# Side-chain changes in a minibinder against an EscG/YscG/SsaH family co-chaperone

The target is an EscG/YscG/SsaH family type III secretion system needle protein co-chaperone from Burkholderia.

Target sequence: MDYCHDAFTLTAAVLRALCTALPQEQRLAVAEELRVQGERLNESTDESMVRLGGTLSAFAALARGEPDEASAVVRALQPR

Starting binder sequence: MSSAMRVIQLIRQNIRNLREAVEMQFPSDEQKKMFLVFVLVLISVVRVPLRRMLKDPEVTPDEKRKVRRILRRLDRFERRVNRMIAALN

Backbone model:
Amino acid sequence: MDYCHDAFTLTAAVLRALCTALPQEQRLAVAEELRVQGERLNESTDESMVRLGGTLSAFAALARGEPDEASAVVRALQPR
Amino acid sequence: MSSAMRVIQLIRQNIRNLREAVEMQFPSDEQKKMFLVFVLVLISVVRVPLRRMLKDPEVTPDEKRKVRRILRRLDRFERRVNRMIAALN
């Protein structure tokens, strides 16, 4: 649990830092790629992949410029 | 430091963090597989600004050379991650 959560949390923080450094056009392109990959995973029969698809939707919202989406990303990574 | 170099350095740090993270201990093979698929997604995402930098006339030839090197490293890392996923199936 803690090791898996720490890996996702570290990666989300780095992604947020990258998106903060990008001009808006590139942030929106990043958000679109996240959305596309999320939709691909949402079509999976594997429940873990569907859950990851939902997490990517939260990352896409963060990339579009919702600065306080970090809590939404962390919540999406938590097991039920 | 130029804005292009800021992005390059952040992407290098992201790649380093991902390389460390794929070696971490996971509670189950299913959680590891999920994280490795997430890493593949992040590789795709990171390519977006890198490819745009190759087309940007304000990015210097030296910076574009660094971007191409990073893209090659990402290709190698992606192949390694795919092998790791295959080993879990």

All structures and binding effects here are computed, and only experiments could confirm them.

## 1. Mutant Q25M

The binder bearing Q25M is predicted to engage the target far less tightly than the starting design does. Binder Q25 lies in a loop and rests against target Y3. Methionine is similar in length but lacks the polar amide. The mutant cannot be placed reliably on the target, so its contacts offer no explanation. The starting design remains the running best.

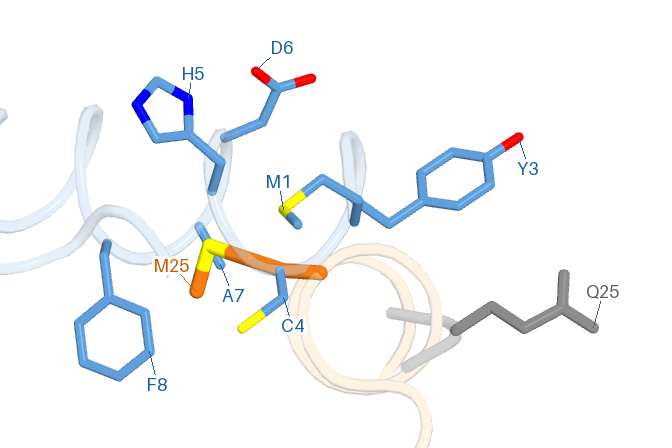
Q25M, laid onto the earlier design's pose near target Y3, C4 and A7, with the old side chain gray, the new one orange and target residues blue. In every panel, a dashed line is a polar contact in that particular model; the description keeps to bonds found in a majority of the models.

## 2. Mutant R52V

The computed verdict on R52V is essentially unchanged binding. In the binder's second helix, R52 forms a salt bridge with target E25 and touches target Q26. Valine keeps the Q26 contact but cannot pair with a charge, while binder E30 picks up target S48. The salt bridge may contribute little, or its loss may be offset. R52 stays.

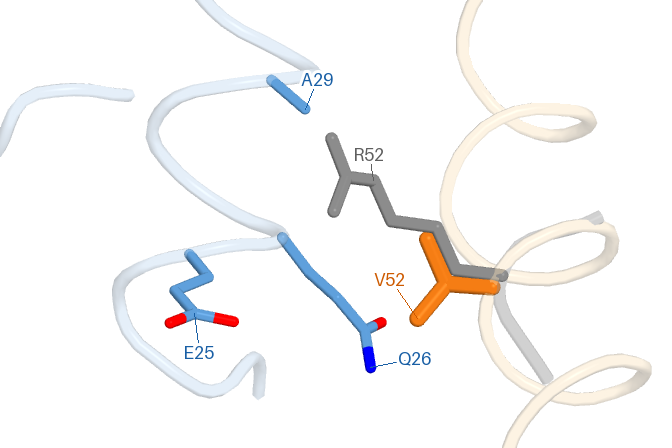
R52V with target E25, Q26 and A29.

## 3. Mutant F38V

With F38V, predicted affinity for the target worsens. From the second helix, binder F38 reaches into a largely hydrophobic pocket formed by target F8, T11, L52, L56 and F59. Valine reaches only T11 and L52. It probably leaves the pocket underfilled, and its β-branched shape is also less suited to a helix. The change is dropped.

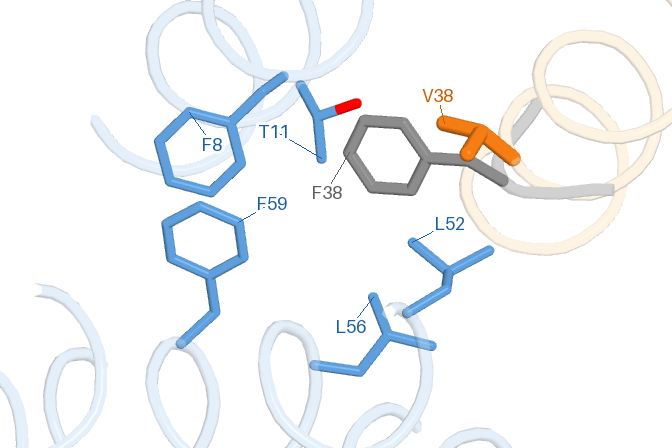
F38V with target F8, T11, L52, L56 and F59.

## 4. Mutant F38L

Provided F38L is present, the binder's hold on the target is expected to tighten. Like valine, leucine gives up target L56 and F59, but it retains F8 alongside T11 and L52. Nearby, binder L42 gains target L15, although some other contacts lapse.

A longer list of neighbors is thus no guarantee of a better fit. Leucine may fill enough of the pocket while settling more easily than a rigid ring. F38L enters the running best.

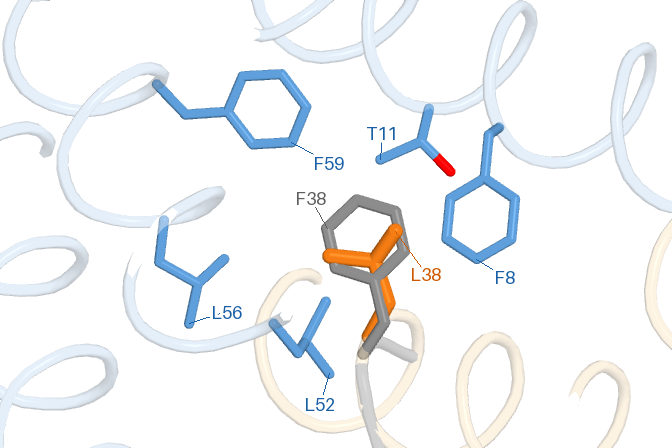
F38L with target F8, T11, L52, L56 and F59.

## 5. Mutant S3Q

As for S3Q, the binder is predicted to bind about as well as before. S3, near the start of its first helix, has no persistent contact with the target. The longer glutamine makes a hydrogen bond to the backbone of target A21. Such a bond competes with bonds to water, which may explain the lack of benefit. S3 is retained.

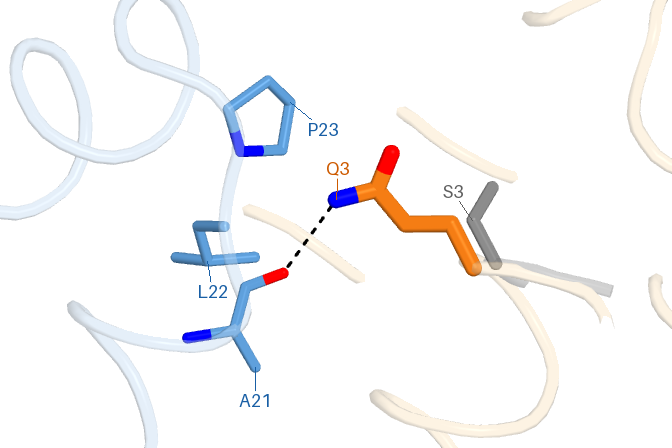
S3Q with target A21, L22 and P23.

## 6. Mutant S44R

In the model, the binder bearing S44R engages the target about as tightly as the running best does. Serine at this second-helix position lies against target E33, whereas arginine forms a hydrogen bond with target Q37. No salt bridge to E33 appears despite the opposite charges. The exchange seems to be an even one, and it is not adopted.

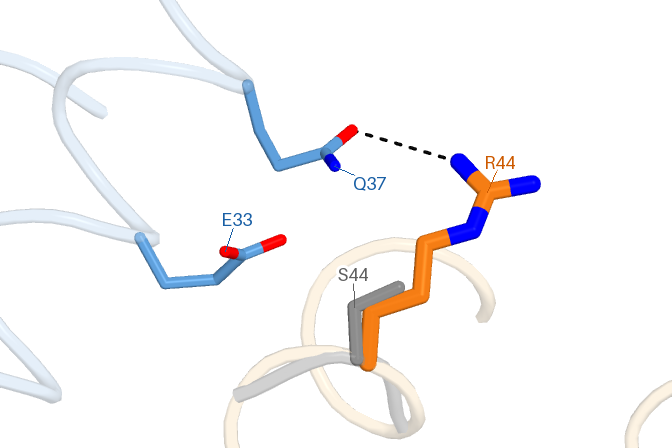
S44R with target E33 and Q37.

## 7. Mutant P49V

The verdict on P49V is improved predicted binding. Both residues touch target L22, so the explanation may lie in the binder's backbone. Proline lacks the amide hydrogen needed for helical hydrogen bonding, and replacing it plausibly lets the second helix sit better. Consistent with this, binder S44 gains a hydrogen bond to target E33, and binder R52 meets target A29. The running best becomes F38L/P49V.

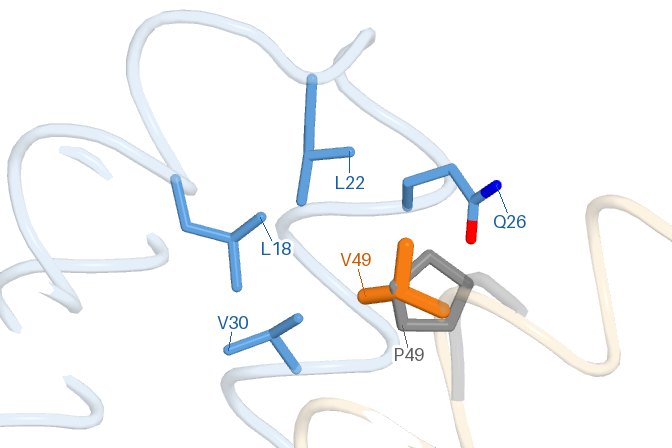
P49V with target L18, L22, Q26 and V30.

## 8. Mutant V49L

With V49L, computed affinity falls sharply. Valine touches target L22, and leucine extends to target L18 and V30 as well, but the neighboring binder V48 loses target A29. The larger side chain may wedge the helices apart, costing more than its new contacts return. V49 stays.

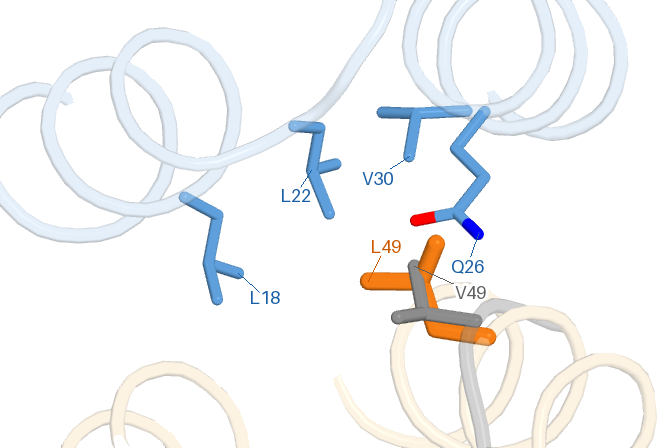
V49L with target L18, L22, Q26 and V30.

## 9. Mutant V45L

Once V45L is present, the binder's hold is expected to loosen greatly. V45, in the second helix, nestles among target V30, E33 and L34. The mutant has no dependable bound arrangement, so its contacts are unknown. One possibility is that the site is too snug for an extra carbon. The change is discarded.

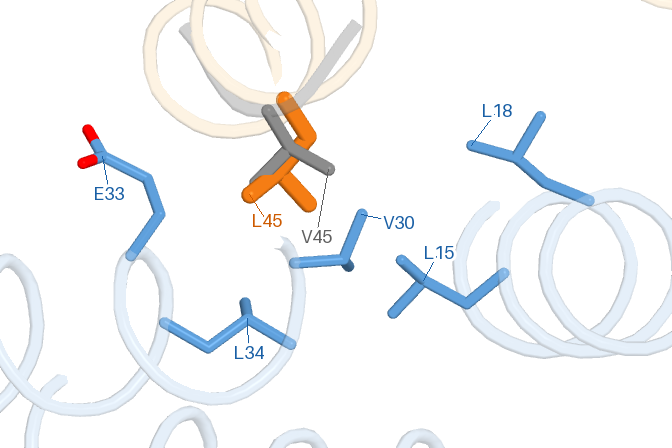
V45L with target L15, L18, V30, E33 and L34.

## 10. Mutant L10V

As for L10V, the modelled binder ends up binding better. In the first helix, binder L10 touches target A17 and L18, whereas valine touches only A17. On the second helix, binder R52 gains a hydrogen bond to target Q26. A shorter side chain may let the binder seat more comfortably, though the contacts do not establish this. The running best is now L10V/F38L/P49V.

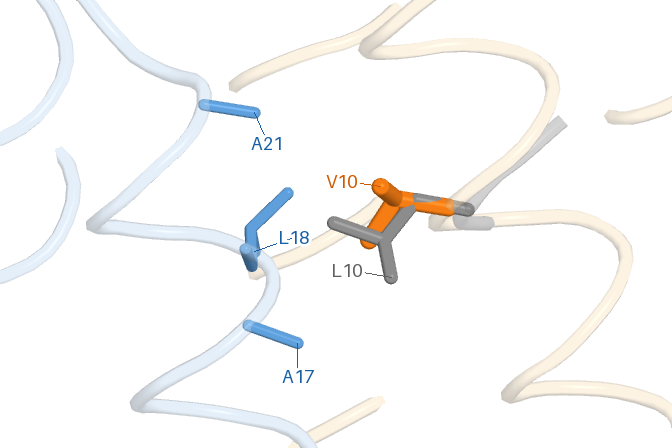
L10V with target A17, L18 and A21.

## 11. Mutant V46H

The binder bearing V46H is predicted to engage the target more tightly than the running best does. V46, in the second helix, only grazes target L18, while histidine lies properly against it. Binder V49 also reaches that leucine, and binder N14 forms a hydrogen bond to the backbone of target V14. Elsewhere, binder Q31 trades target C4 for P79, and binder L42 loses target L15.

The histidine shows no hydrogen bond of its own to the target, so its benefit probably comes from reach and a flat packing surface. V46H is carried forward.

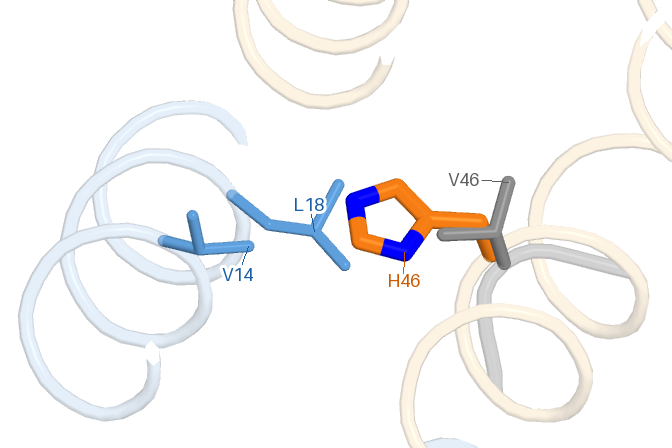
V46H with target V14 and L18.

## 12. Mutant F35I

For F35I, the computed verdict is roughly unchanged binding. F35, in the second helix, contacts target A7, F8 and T11, and isoleucine keeps A7 and F8. Contacts gained elsewhere, such as binder V10 with target A21, may compensate. The ring appears dispensable when another hydrophobic group replaces it, but the running best keeps F35.

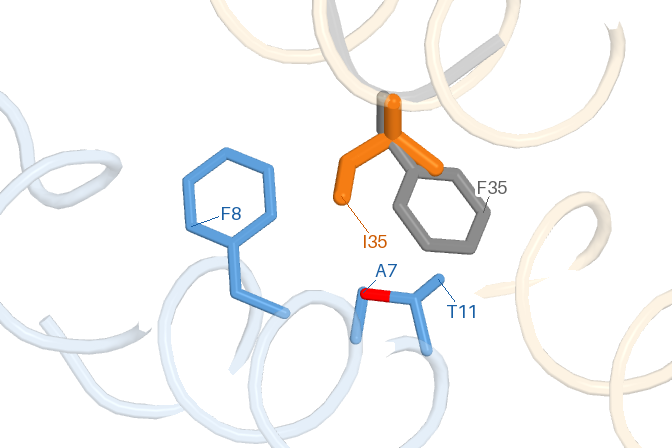
F35I with target A7, F8 and T11.

## 13. Mutant N17D

With N17D, predicted affinity is about maintained. Asparagine and aspartate have nearly the same shape, and both lean on target L10 from the binder's first helix. This contact seems indifferent to the added negative charge. N17 remains.

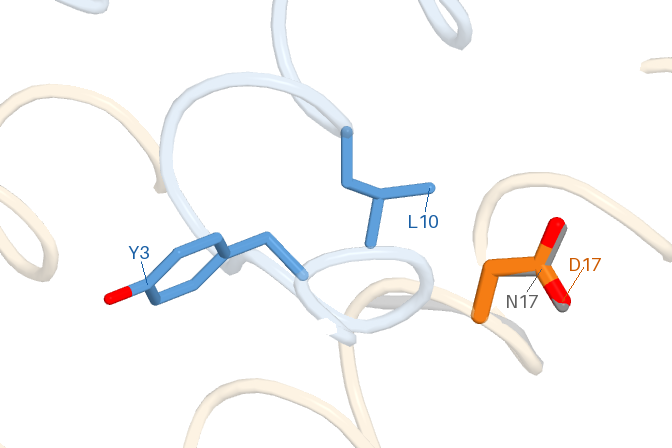
N17D with target Y3 and L10.

## 14. Mutant L38Y

With L38Y present, the binder's hold is expected to loosen. In the running best, L38 contacts target T11, L52 and F59. Tyrosine keeps these and adds target A7, but binder M24 and F26 lose A7, and binder N17 loses target L10. The ring may displace these neighbors, and its hydroxyl may be costly to bury. Leucine, already preferred over phenylalanine, stays.

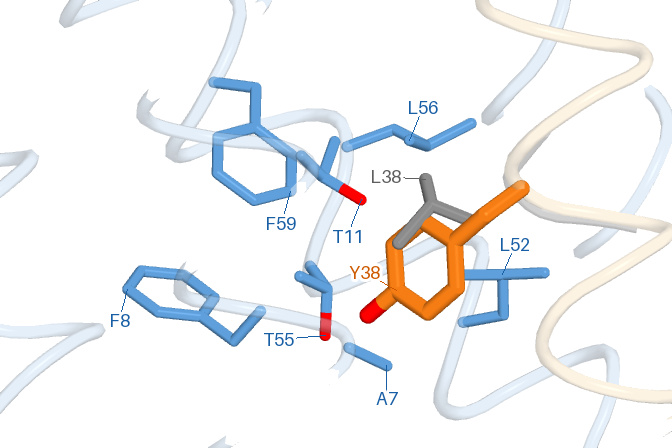
L38Y with target A7, F8, T11, L52 and F59.

## 15. Mutant V49F

As for V49F, the binder is predicted to bind far worse. Valine now rests on target L18 and L22. Phenylalanine keeps L22 but exchanges L18 for target Q26, while binder R52 loses its packing against Q26. As with V49L, binder V48 parts from target A29, which suggests that bulk here disturbs the adjacent helical turns. The change is dropped.

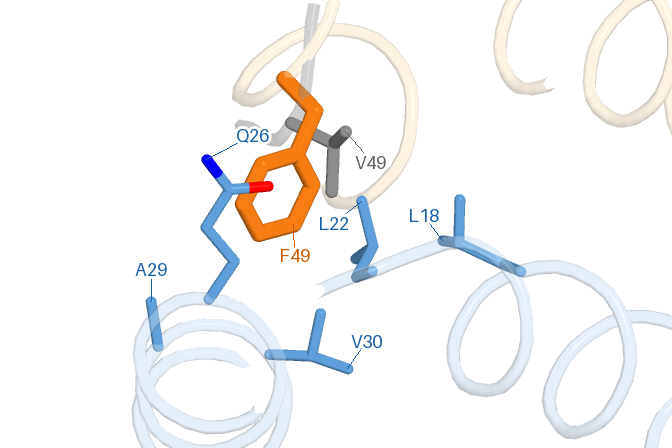
V49F with target L18, L22, Q26, A29 and V30.

## 16. Mutant L18R

The binder bearing L18R is computed to engage the target less tightly than the running best does. Either side chain at this first-helix position touches target V14, but arginine brings a charge to a nonpolar contact. Binder N17 loses target L10 and binder M24 and F26 lose target A7, while new contacts form with target Y3 and C4. This end of the interface may be shifting to accommodate the long, charged group. Binder L18 is kept.

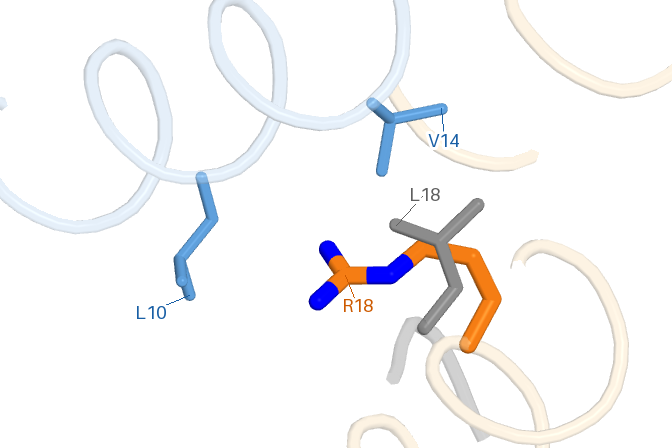
L18R with target L10 and V14.

## The best design and what the target favors

The best design is L10V/F38L/V46H/P49V. Its interface is modelled with confidence, and its predicted binding is far better than that of the starting design.

Final binder sequence: MSSAMRVIQVIRQNIRNLREAVEMQFPSDEQKKMFLVLVLVLISVHRVVLRRMLKDPEVTPDEKRKVRRILRRLDRFERRVNRMIAALN

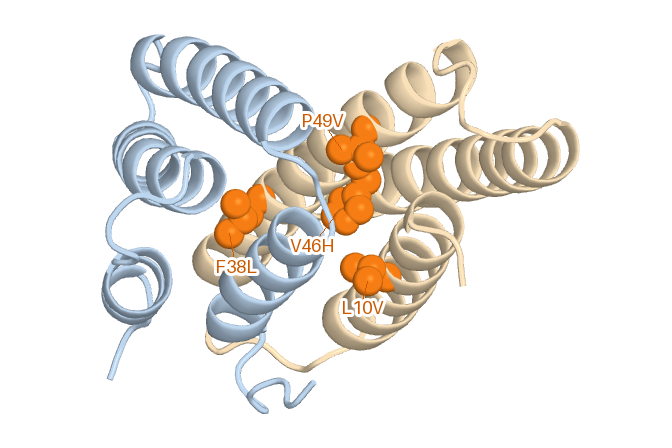
The final complex, with the target pale blue, the binder pale orange and the side chains that differ from the start as orange spheres.

The predictions favor a hydrophobic face on the binder's second helix, with each side chain sized to its site. Position 38 does best with leucine against target T11, L52 and F59, where valine seems too small and aromatic rings too bulky. Valine is preferred at position 45, against target V30, E33 and L34, and at position 49, against target L18 and L22. Position 46 benefits from the longer reach of histidine toward target L18. Binder M34, F35, V37, V41, L42 and V48 complete this face, although of these only F35 is varied, and it tolerates isoleucine.

On the first helix, the predictions favor a compact valine at position 10, facing target A17, and a nonpolar leucine at position 18, facing target V14. Binder N14, Q31, S44 and R52 supply hydrogen bonds, but the changes tried at polar positions 3, 17, 44 and 52 make little computed difference.

The choices to avoid in the binder, according to these models, are proline at position 49, larger side chains at 45 or 49, arginine at 18, and methionine in place of the loop's Q25, whose large predicted penalty remains unexplained.